At this site the target presents a greasy strip framed by charge. Leucine, valine and aromatic side chains lie close to acids and bases, with amides and a threonine between them. A binder has to cover the hydrophobic part without stranding the charged groups, which lose water when they are buried and need a partner in return. The target is G protein-coupled receptor LGR4 from Uabimicrobium amorphum, in a sequence that may be a single domain of it. The binder is a nanobody, which meets its target mainly through three loops, CDR1 to CDR3.

Target sequence: MYAKSLHNLQRLELADTNIGDKDLRHLANLPKLRTLILENTDITNGGLQHLVKLNNMESLSLKKTKVDNDALVYLRQFPRLEELHLKGTKITLETMYKIQEFAPRCKIKY

Starting nanobody: EVQLVESGGGTVQPGGSLRLSCEVSGTNFDIVYMGWDRQAPGKQRELVATIARNGFTIYADSVKGRFAISRDKDKNTVYLEMNNLKPEDTAVYYCDVYWRDTRTGKYDYSWGQGTQVTVSS

This is the structural model for those sequences.
Amino acid sequence: MYAKSLHNLQRLELADTNIGDKDLRHLANLPKLRTLILENTDITNGGLQHLVKLNNMESLSLKKTKVDNDALVYLRQFPRLEELHLKGTKITLETMYKIQEFAPRCKIKY
Amino acid sequence: EVQLVESGGGTVQPGGSLRLSCEVSGTNFDIVYMGWDRQAPGKQRELVATIARNGFTIYADSVKGRFAISRDKDKNTVYLEMNNLKPEDTAVYYCDVYWRDTRTGKYDYSWGQGTQVTVSS
């Protein structure tokens, strides 16, 4: 079973897999996705560019991924984001506050 | 620190085109991304377009297909080509930059003073 064939899918948990940036290209075809868990994967900033068209994203976990402060450009693009998990990333506190400025109602777990 | 100088604004008729530019200058900086925001009278400032370090571009839905962002890395300059302009595009357009101070490692966000774009018959 593959994520592309599930266009109505709202939740996808990929934690602790060897998923990398290029694999995320396929998620652009899941427009109804609301929850995406990428904890402890090889995702970097470049992978996040594939997610910016997912306008229904409400919860995103990037815990223990390789994202850093450059990710701000992508993380500010999720209009419905309500929860963002950043523990174990290379994002600093100052950048977390900038993300919060663009998403004031988002609960950022840092 | 950085300084931003916008240019290219003006008055055009509906359907017209403008090209905005913004040059980023200063010392000890490394650009993370550059972009354009706008603010119409009585409205909140809104994102228009952004270009990331790797060249990936991101647009507000209201301008997709009409506006194009690009940059000249050698001059630290970002451009906004605005086509098929509509009265609702009337606003002050602000260049912005997210950058890192190469001496301190600190990140900061900077904006220019803005350039007026007016679309009227």

Nothing here was measured in a laboratory: the structures are computed, and each effect is called from how well a structure prediction model rates the interface. Residues are numbered sequentially along each chain.

On the target, L72, V73, V52, Y74 and F102 supply the hydrophobic surface. D70 and E94 are acidic, R76 and K98 basic, and Q49, N69, Q77 and T95 polar. In the starting model, binder residues Y33 (CDR1), F56 (CDR2) and Y98 and Y109 (CDR3) bring aromatic rings to this surface, while binder R53 forms a salt bridge with target D70. Each step below is compared with the parent, the best design so far.

### Step 1: N54->F

For the variant N54->F, in CDR2, the predicted affinity shows a large loss, and the parent is kept. In the parent, binder N54 hydrogen-bonds to target Q49. The phenylalanine variant yields no reliable placement, so its own contacts cannot be read. A plausible reason is that a large nonpolar ring cannot replace the amide's hydrogen bond to a polar partner.

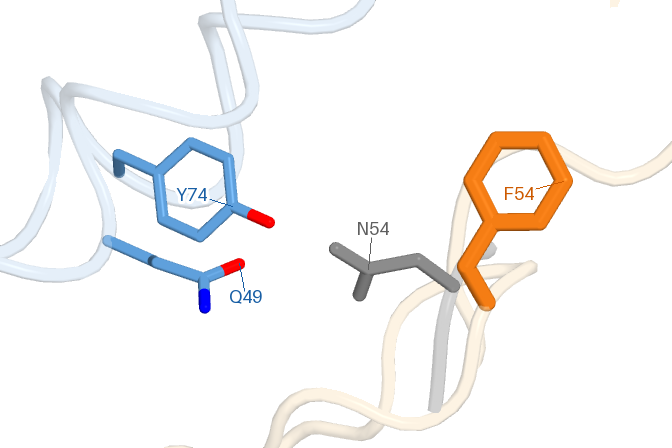
N54->F on the binder, with the old side chain gray, the new one orange and target residues Q49 and Y74 blue, the variant laid onto the parent's pose. Only one of the repeated predictions is pictured each time, with dashes for its possible hydrogen bonds; some don't hold up in repeat predictions, and the text doesn't count them.

### Step 2: A52->Y

A52->Y, also in CDR2, was evaluated for its effect on binding to the target, and the predicted call is strongly unfavorable. The parent stands. Binder A52 is a small side chain resting against target V73. With tyrosine there, the model no longer settles on a trustworthy arrangement. Size is the likely difficulty, since tyrosine needs far more room than alanine.

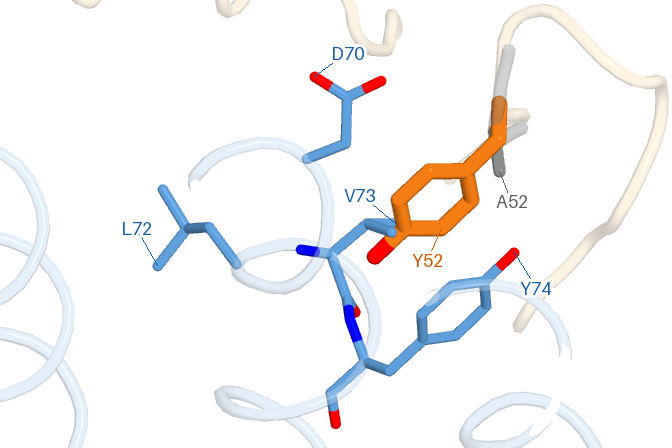
A52->Y beside target residues D70, L72, V73 and Y74, the variant laid onto the parent's pose.

### Step 3: N54->D/D101->N/Y109->E

All told, the N54->D/D101->N/Y109->E variant is predicted to bind the target more weakly, and the parent is unchanged. In CDR2, D54 hydrogen-bonds to target Y74 instead of Q49. In CDR3, position 101 has no steady target contact before or after. Y109 loses its hydrogen bond to target R76 and its packing on F102; E109 instead packs on K98 and forms a salt bridge with it, but sits near the like-charged E101 of the target. Binder I58 gains packing on V73, while the backbone hydrogen bond from Y107 to E94 disappears. The mixed surroundings of E109 may contribute to the loss, though the three substitutions are not separated.

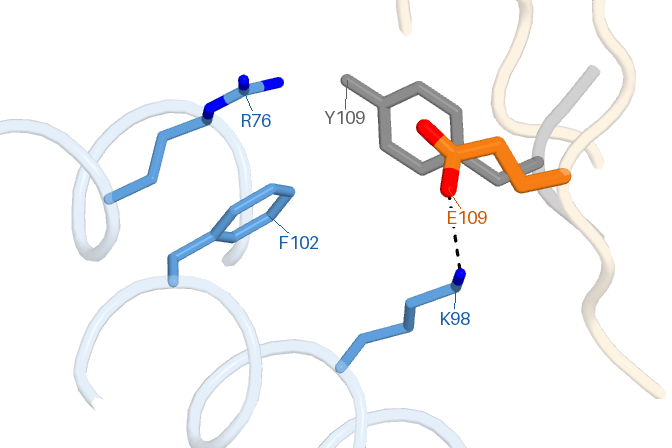
Y109->E near target residues R76, K98 and F102.

### Step 4: Y33->F/N54->D/Y109->F

The binder bearing Y33->F/N54->D/Y109->F is predicted to engage the target about as tightly as the parent does, so the parent is retained. F33 still packs on target L72 and V73, and now on R76, but loses the tyrosine's hydrogen bond to R76. F109 likewise gives up a hydrogen bond to R76 while packing on L72 and F102. D54 makes only slight contact with Q49 and Y74. Framework residue L47 now packs on R76, and T50 hydrogen-bonds to it. Keeping both aromatic rings probably helps to offset the lost polar contacts.

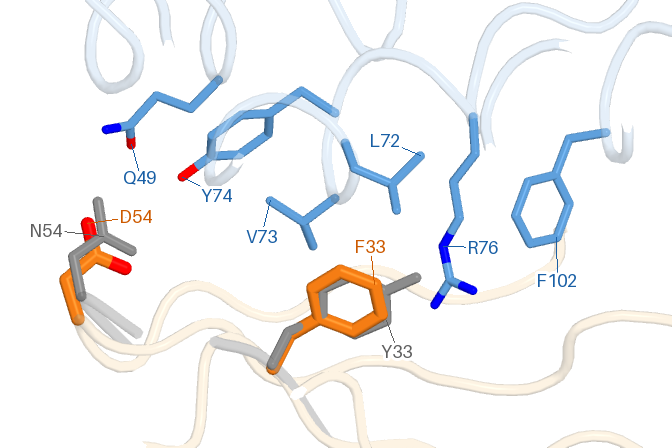
Y33->F and N54->D, with target residues Q49, L72, V73, Y74, R76 and F102.

### Step 5: Y33->E/Y98->K/Y107->V

For the variant Y33->E/Y98->K/Y107->V, the predicted affinity shows a large loss. The parent remains in place. It has Y33 on target L72 and V73 with a hydrogen bond to R76, Y98 on L72 with a hydrogen bond to T95, and Y107 on N69 with a backbone hydrogen bond to E94. The triple variant gives no dependable pose. Three aromatic rings vanish at once, which plausibly costs packing, but the step cannot say which loss matters most.

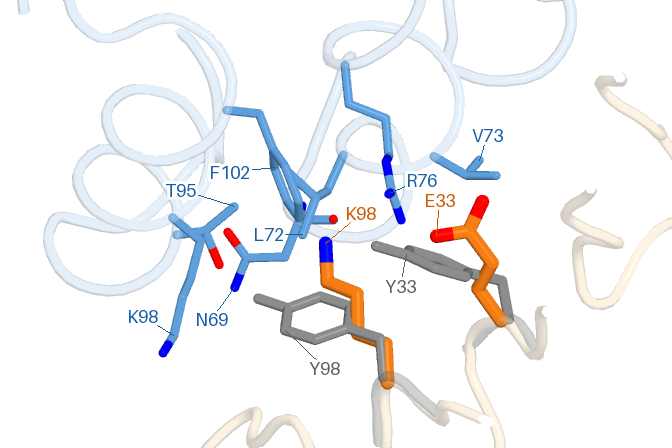
Y33->E and Y98->K against target residues N69, L72, V73, R76, T95, K98 and F102, the variant laid onto the parent's pose.

### Step 6: V32->N/I58->H

V32->N/I58->H was evaluated for its effect on binding to the target, and the predicted call is strongly unfavorable; neither substitution is carried forward. In the parent, binder V32 (CDR1) packs on target D70 and I58 (CDR2) packs on Q77. The variant's contacts cannot be assigned with confidence. Both changes swap a hydrophobic side chain for a more polar one, a possible cause that this pairing leaves unresolved.

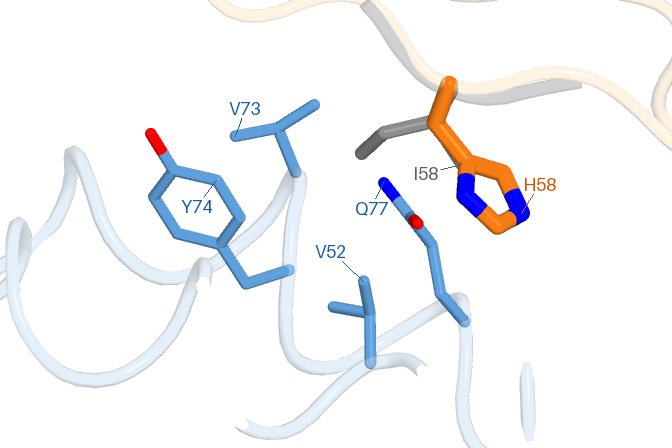
I58->H near target residues V52, V73, Y74 and Q77.

### Step 7: Y33->F/Y107->D/Y109->K

All told, the Y33->F/Y107->D/Y109->K variant is predicted to bind the target much more weakly, and the parent carries on. Y107 packs on target N69 and Y109 on F102, while Y33 and Y109 both hydrogen-bond to R76. No firm binding mode emerges for the variant. D107 would bring negative charge near target E94, and K109 positive charge near R76, so repulsion is a reasonable suspicion, not an isolated cause.

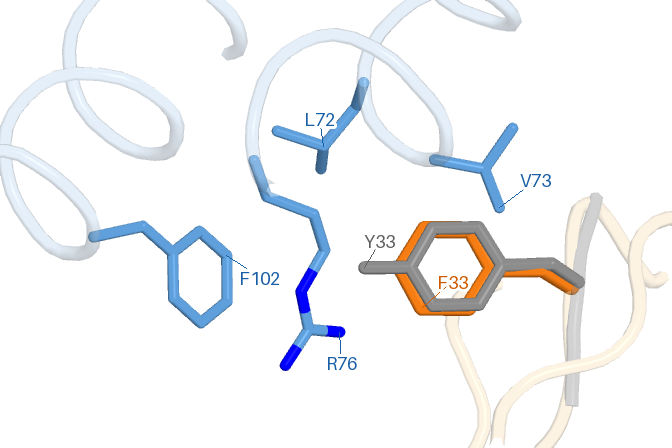
Y33->F with target residues L72, V73, R76 and F102, the variant laid onto the parent's pose.

### Step 8: Y33->W/I58->N/Y107->F

The binder bearing Y33->W/I58->N/Y107->F is predicted to engage the target much less tightly than the parent does, and the parent is kept. The residues replaced are Y33, on target L72 and V73 and bonded to R76; I58, packed on Q77; and Y107, packed on N69. The model offers no dependable arrangement for their replacements. Tryptophan is bulkier than tyrosine and asparagine less greasy than isoleucine, but which change does the damage is unknown.

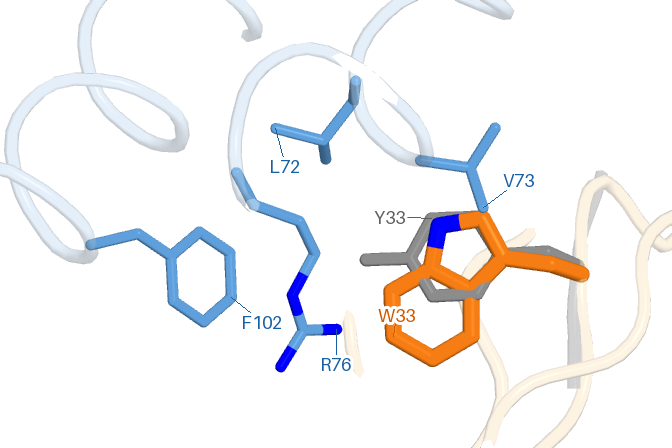
Y33->W beside target residues L72, V73, R76 and F102, the variant laid onto the parent's pose.

### Step 9: Y33->E/G105->N

For the variant Y33->E/G105->N, the predicted affinity shows a large loss; the parent does not change. Binder G105, in CDR3, only grazes target E94, whereas Y33 packs on L72 and V73 and hydrogen-bonds to R76. The variant's pose is too uncertain to read. Glutamate could in principle pair with R76, but it lacks the ring that covers the hydrophobic pair, which may be the larger cost.

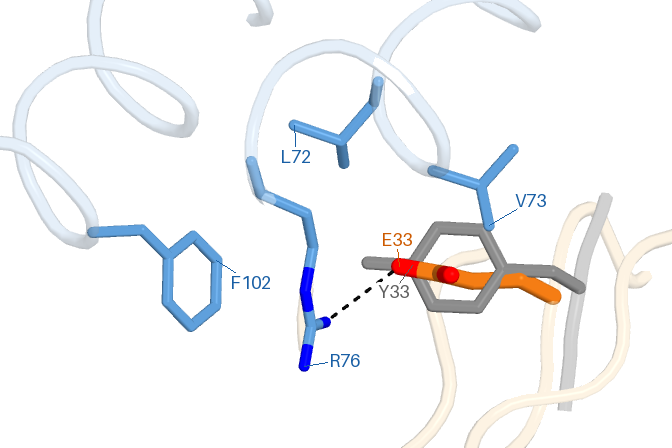
Y33->E with target residues L72, V73, R76 and F102.

### Step 10: D96->N

D96->N, in CDR3, was evaluated for its effect on binding to the target, and the predicted call is strongly unfavorable. The parent keeps its aspartate. Binder D96 makes only marginal contact with target R76 in this parent, and the asparagine variant has no well-defined pose. Asparagine is close to aspartate in size but uncharged, so losing a negative charge near R76 is the likely issue. The faint contact alone does not explain so large an effect.

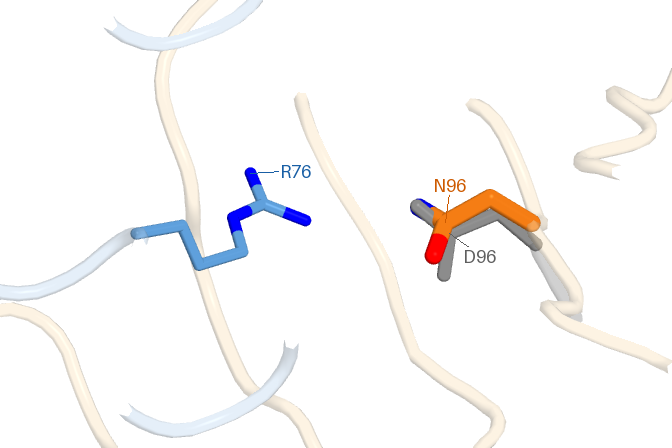
D96->N near target residue R76.

### Step 11: Y98->W

All told, the Y98->W variant is predicted to bind the target more strongly, and W98 enters the new parent. In CDR3, Y98 packed on target L72 and hydrogen-bonded to T95. W98 packs on L72, T95 and K98, and its side chain hydrogen-bonds to the backbone of N69. Nearby, Y107 exchanges its backbone hydrogen bond to E94 for one to D70, and Y109 gains packing on K98, while A52 loses its packing on V73. The wider aromatic surface of tryptophan plausibly accounts for the gain.

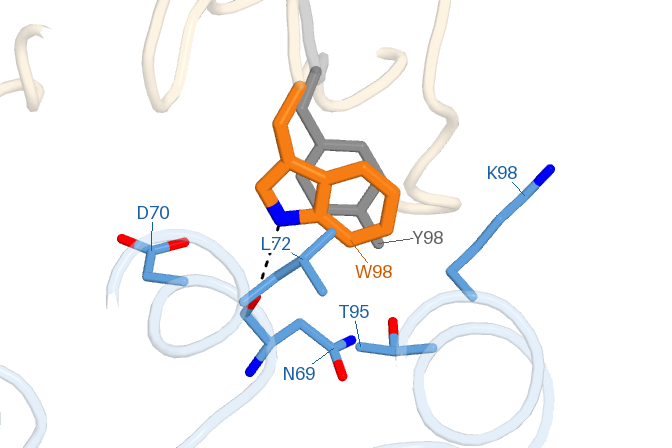
Y98->W among target residues N69, D70, L72, T95 and K98.

### Step 12: V32->T/A52->V

The binder bearing V32->T/A52->V is predicted to engage the target more tightly than the parent does, so both substitutions are carried forward. T32 packs on target D70 just as V32 did. At position 52, alanine had only light contact with V73 and Y74; valine packs on both. The modest added bulk of valine is a plausible contributor, although the pair was not tested separately.

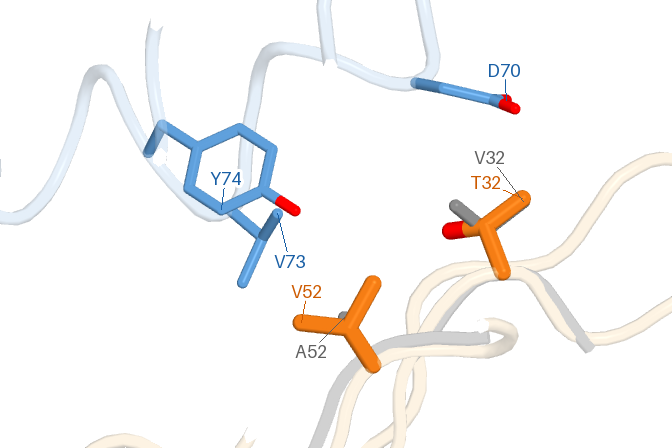
V32->T and A52->V with target residues D70, V73 and Y74.

### Step 13: Y33->R

For the variant Y33->R, the predicted affinity shows a large loss, and the parent keeps its tyrosine. Here Y33 packs on target V73 and hydrogen-bonds to R76. With arginine the interface is not resolved well enough to describe. Arginine removes the aromatic ring and brings positive charge towards the already positive R76, and either could be harmful.

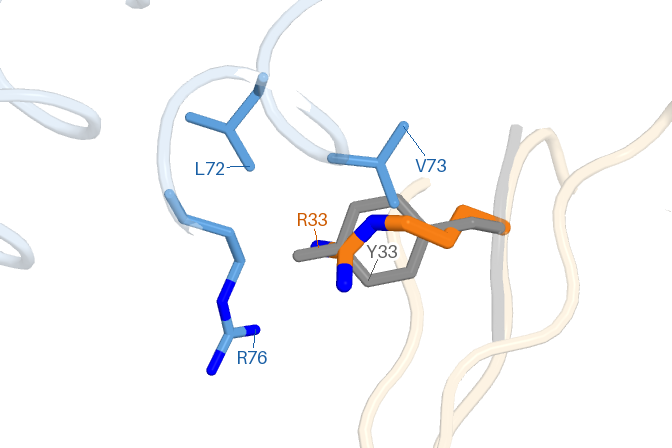
Y33->R near target residues L72, V73 and R76, the variant laid onto the parent's pose.

### Step 14: Y107->F

Y107->F was evaluated for its effect on binding to the target, and the predicted call is strongly unfavorable; the parent persists. This CDR3 substitution removes only a hydroxyl group. F107 still packs on target N69, but the hydrogen bond to D70 is gone, and Y109 no longer packs on K98. Since the ring remains, the lost polar contact with D70 is the likeliest reason.

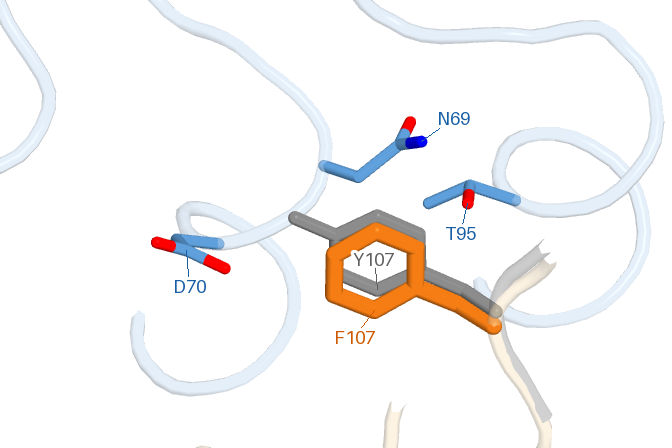
Y107->F beside target residues N69, D70 and T95.

### Step 15: F56->A/D96->G

All told, the F56->A/D96->G variant is predicted to bind the target much more weakly, and the parent is untouched. In the parent, F56 (CDR2) packs on target Q49, V52 and Y74, and D96 now forms a salt bridge with R76. Neither replacement makes a steady contact. Hydrogen bonds from Y33 to R76 and from N54 to Q49 also go, as does the packing of Y109 on K98. Y33 instead hydrogen-bonds to the backbone of V73, L47 packs on Q77 and T50 on V73. Losing a large ring and a charge together plausibly outweighs these gains, without showing each one's share.

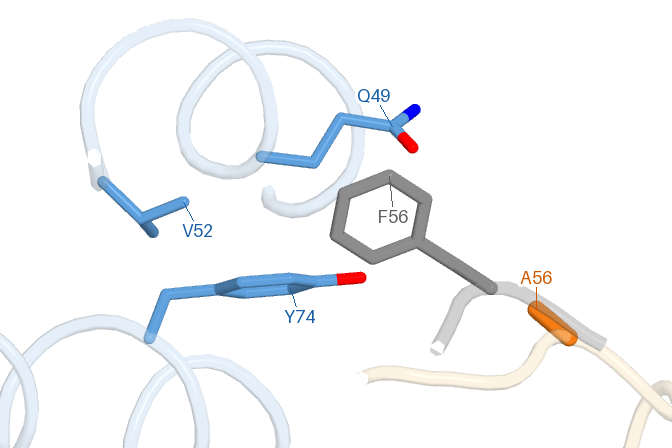
F56->A with target residues Q49, V52 and Y74.

### Step 16: D96->Y

The binder bearing D96->Y is predicted to engage the target much less tightly than the parent does, so D96 stays. Its salt bridge with target R76 gives way to a glancing contact from Y96. The hydrogen bond from Y33 to R76, the packing of V52 on V73 and the salt bridge from R53 to D70 are lost too. New contacts appear: T50 packs on V73, and W98 packs on N69 and hydrogen-bonds to D70. The missing negative charge opposite R76 is the simplest explanation.

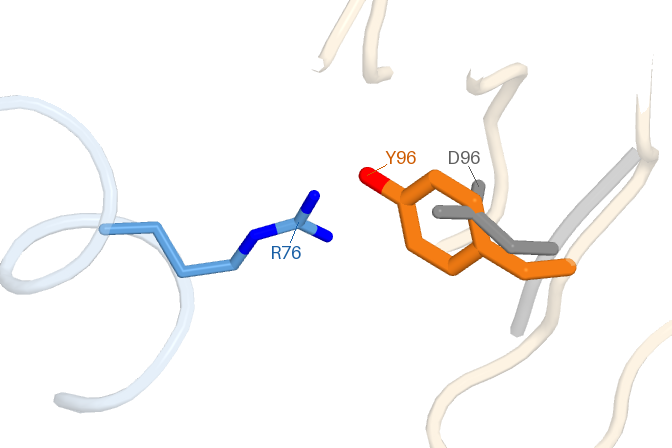
D96->Y near target residue R76.

### Step 17: Y107->I

For the variant Y107->I, the predicted affinity shows a large loss, leaving the parent as it was. Y107 packs on target N69 and hydrogen-bonds to D70. No credible placement of I107 is obtained. Isoleucine has neither an aromatic ring nor a hydroxyl group, so it cannot reproduce that polar contact.

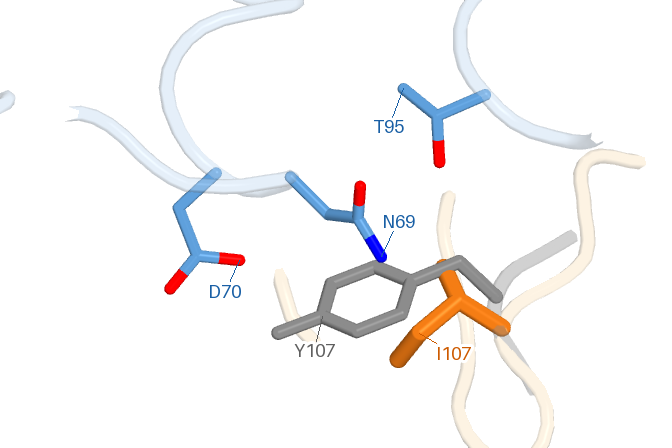
Y107->I with target residues N69, D70 and T95.

### Step 18: N54->I/Y109->I

N54->I/Y109->I was evaluated for its effect on binding to the target, and the predicted call is strongly unfavorable. The parent retains both original residues. N54 hydrogen-bonds to target Q49, and Y109 packs on K98 and F102. The double variant leaves the binding mode undetermined. Isoleucine offers no hydrogen bond at 54 and no ring at 109; either lack could contribute.

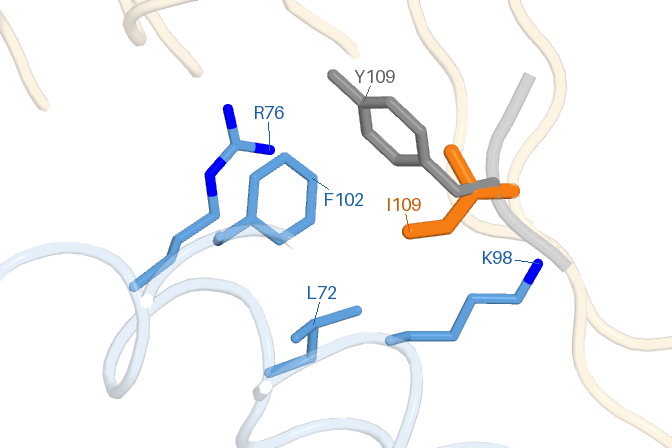
Y109->I near target residues L72, R76, K98 and F102.

### Step 19: D101->N/K106->R/D108->Y

All told, the D101->N/K106->R/D108->Y variant is predicted to bind the target more strongly, and all three CDR3 substitutions join the parent. Positions 101 and 108 have no steady target contact before or after. K106 had none either, but R106 forms a salt bridge with target E94. That pairing of opposite charges is a plausible source of the gain, though lysine was already positive and the other two substitutions may also contribute.

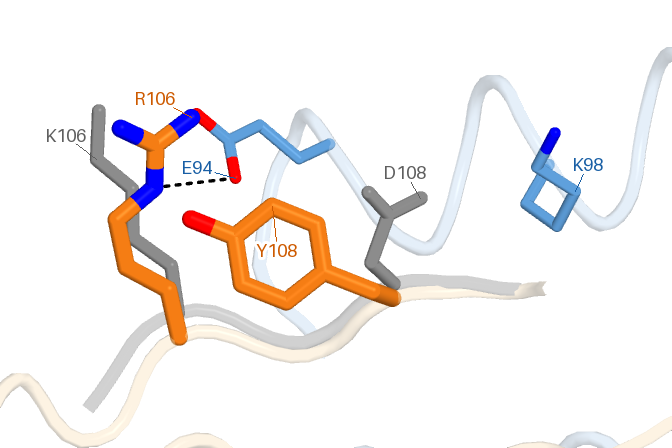
K106->R and D108->Y with target residues E94 and K98.

### The final design and what the site wants

The best design carries V32->T, A52->V, Y98->W, D101->N, K106->R and D108->Y. It is predicted to be far better than the starting nanobody, with moderate confidence in its interface.

Final nanobody: EVQLVESGGGTVQPGGSLRLSCEVSGTNFDITYMGWDRQAPGKQRELVATIVRNGFTIYADSVKGRFAISRDKDKNTVYLEMNNLKPEDTAVYYCDVWWRNTRTGRYYYSWGQGTQVTVSS

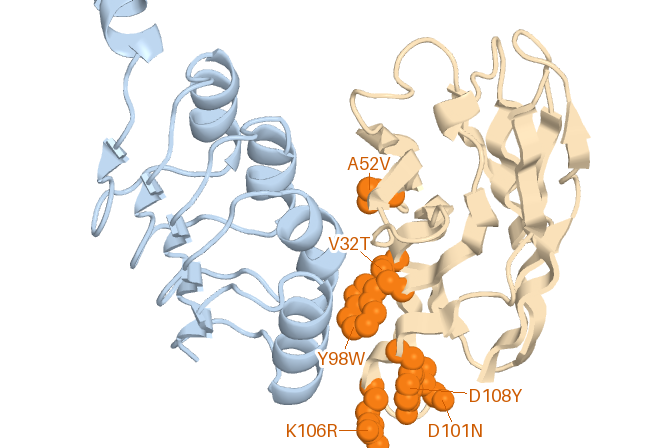
The whole final complex, with the target pale blue, the binder pale orange and the side chains that differ from the start shown as orange spheres.

The predictions favor a binder that covers the hydrophobic strip with rings and answers the charges around it. At binder position 98, tryptophan is the clearest single improvement, spanning target L72, T95 and K98. Position 107 favors tyrosine specifically: phenylalanine and isoleucine each fail alone, which points to the ring's hydroxyl group and its contact with D70. Position 33 favors an aromatic side chain of about tyrosine's size over V73 and near R76. Arginine fails there alone, phenylalanine is tolerated in one combination, and glutamate and tryptophan fail only in company. Position 109 also seems to want a ring, against F102 and K98, but every test there was combined with others.

Position 96 favors aspartate facing R76, since both asparagine and tyrosine are strongly unfavorable alone. Arginine at 106, facing E94, is promising but not isolated. R53 pairs with D70 in the final model and was never varied.

In CDR2, position 52 favors a compact side chain: valine appears in a winning pair, while tyrosine alone fails. Position 54 favors a small polar residue near Q49; phenylalanine fails alone, and aspartate appears in one variant at parity and one that is worse. F56 and I58 look useful as hydrophobic contacts with Y74 and Q77 respectively, though their replacements were tested only in combination. Threonine at 32 is compatible with improvement, not proven to cause it.

What the predictions advise against is bulk at 52, loss of negative charge at 96, loss of the tyrosine hydroxyl at 107, and positive charge at 33 beside R76.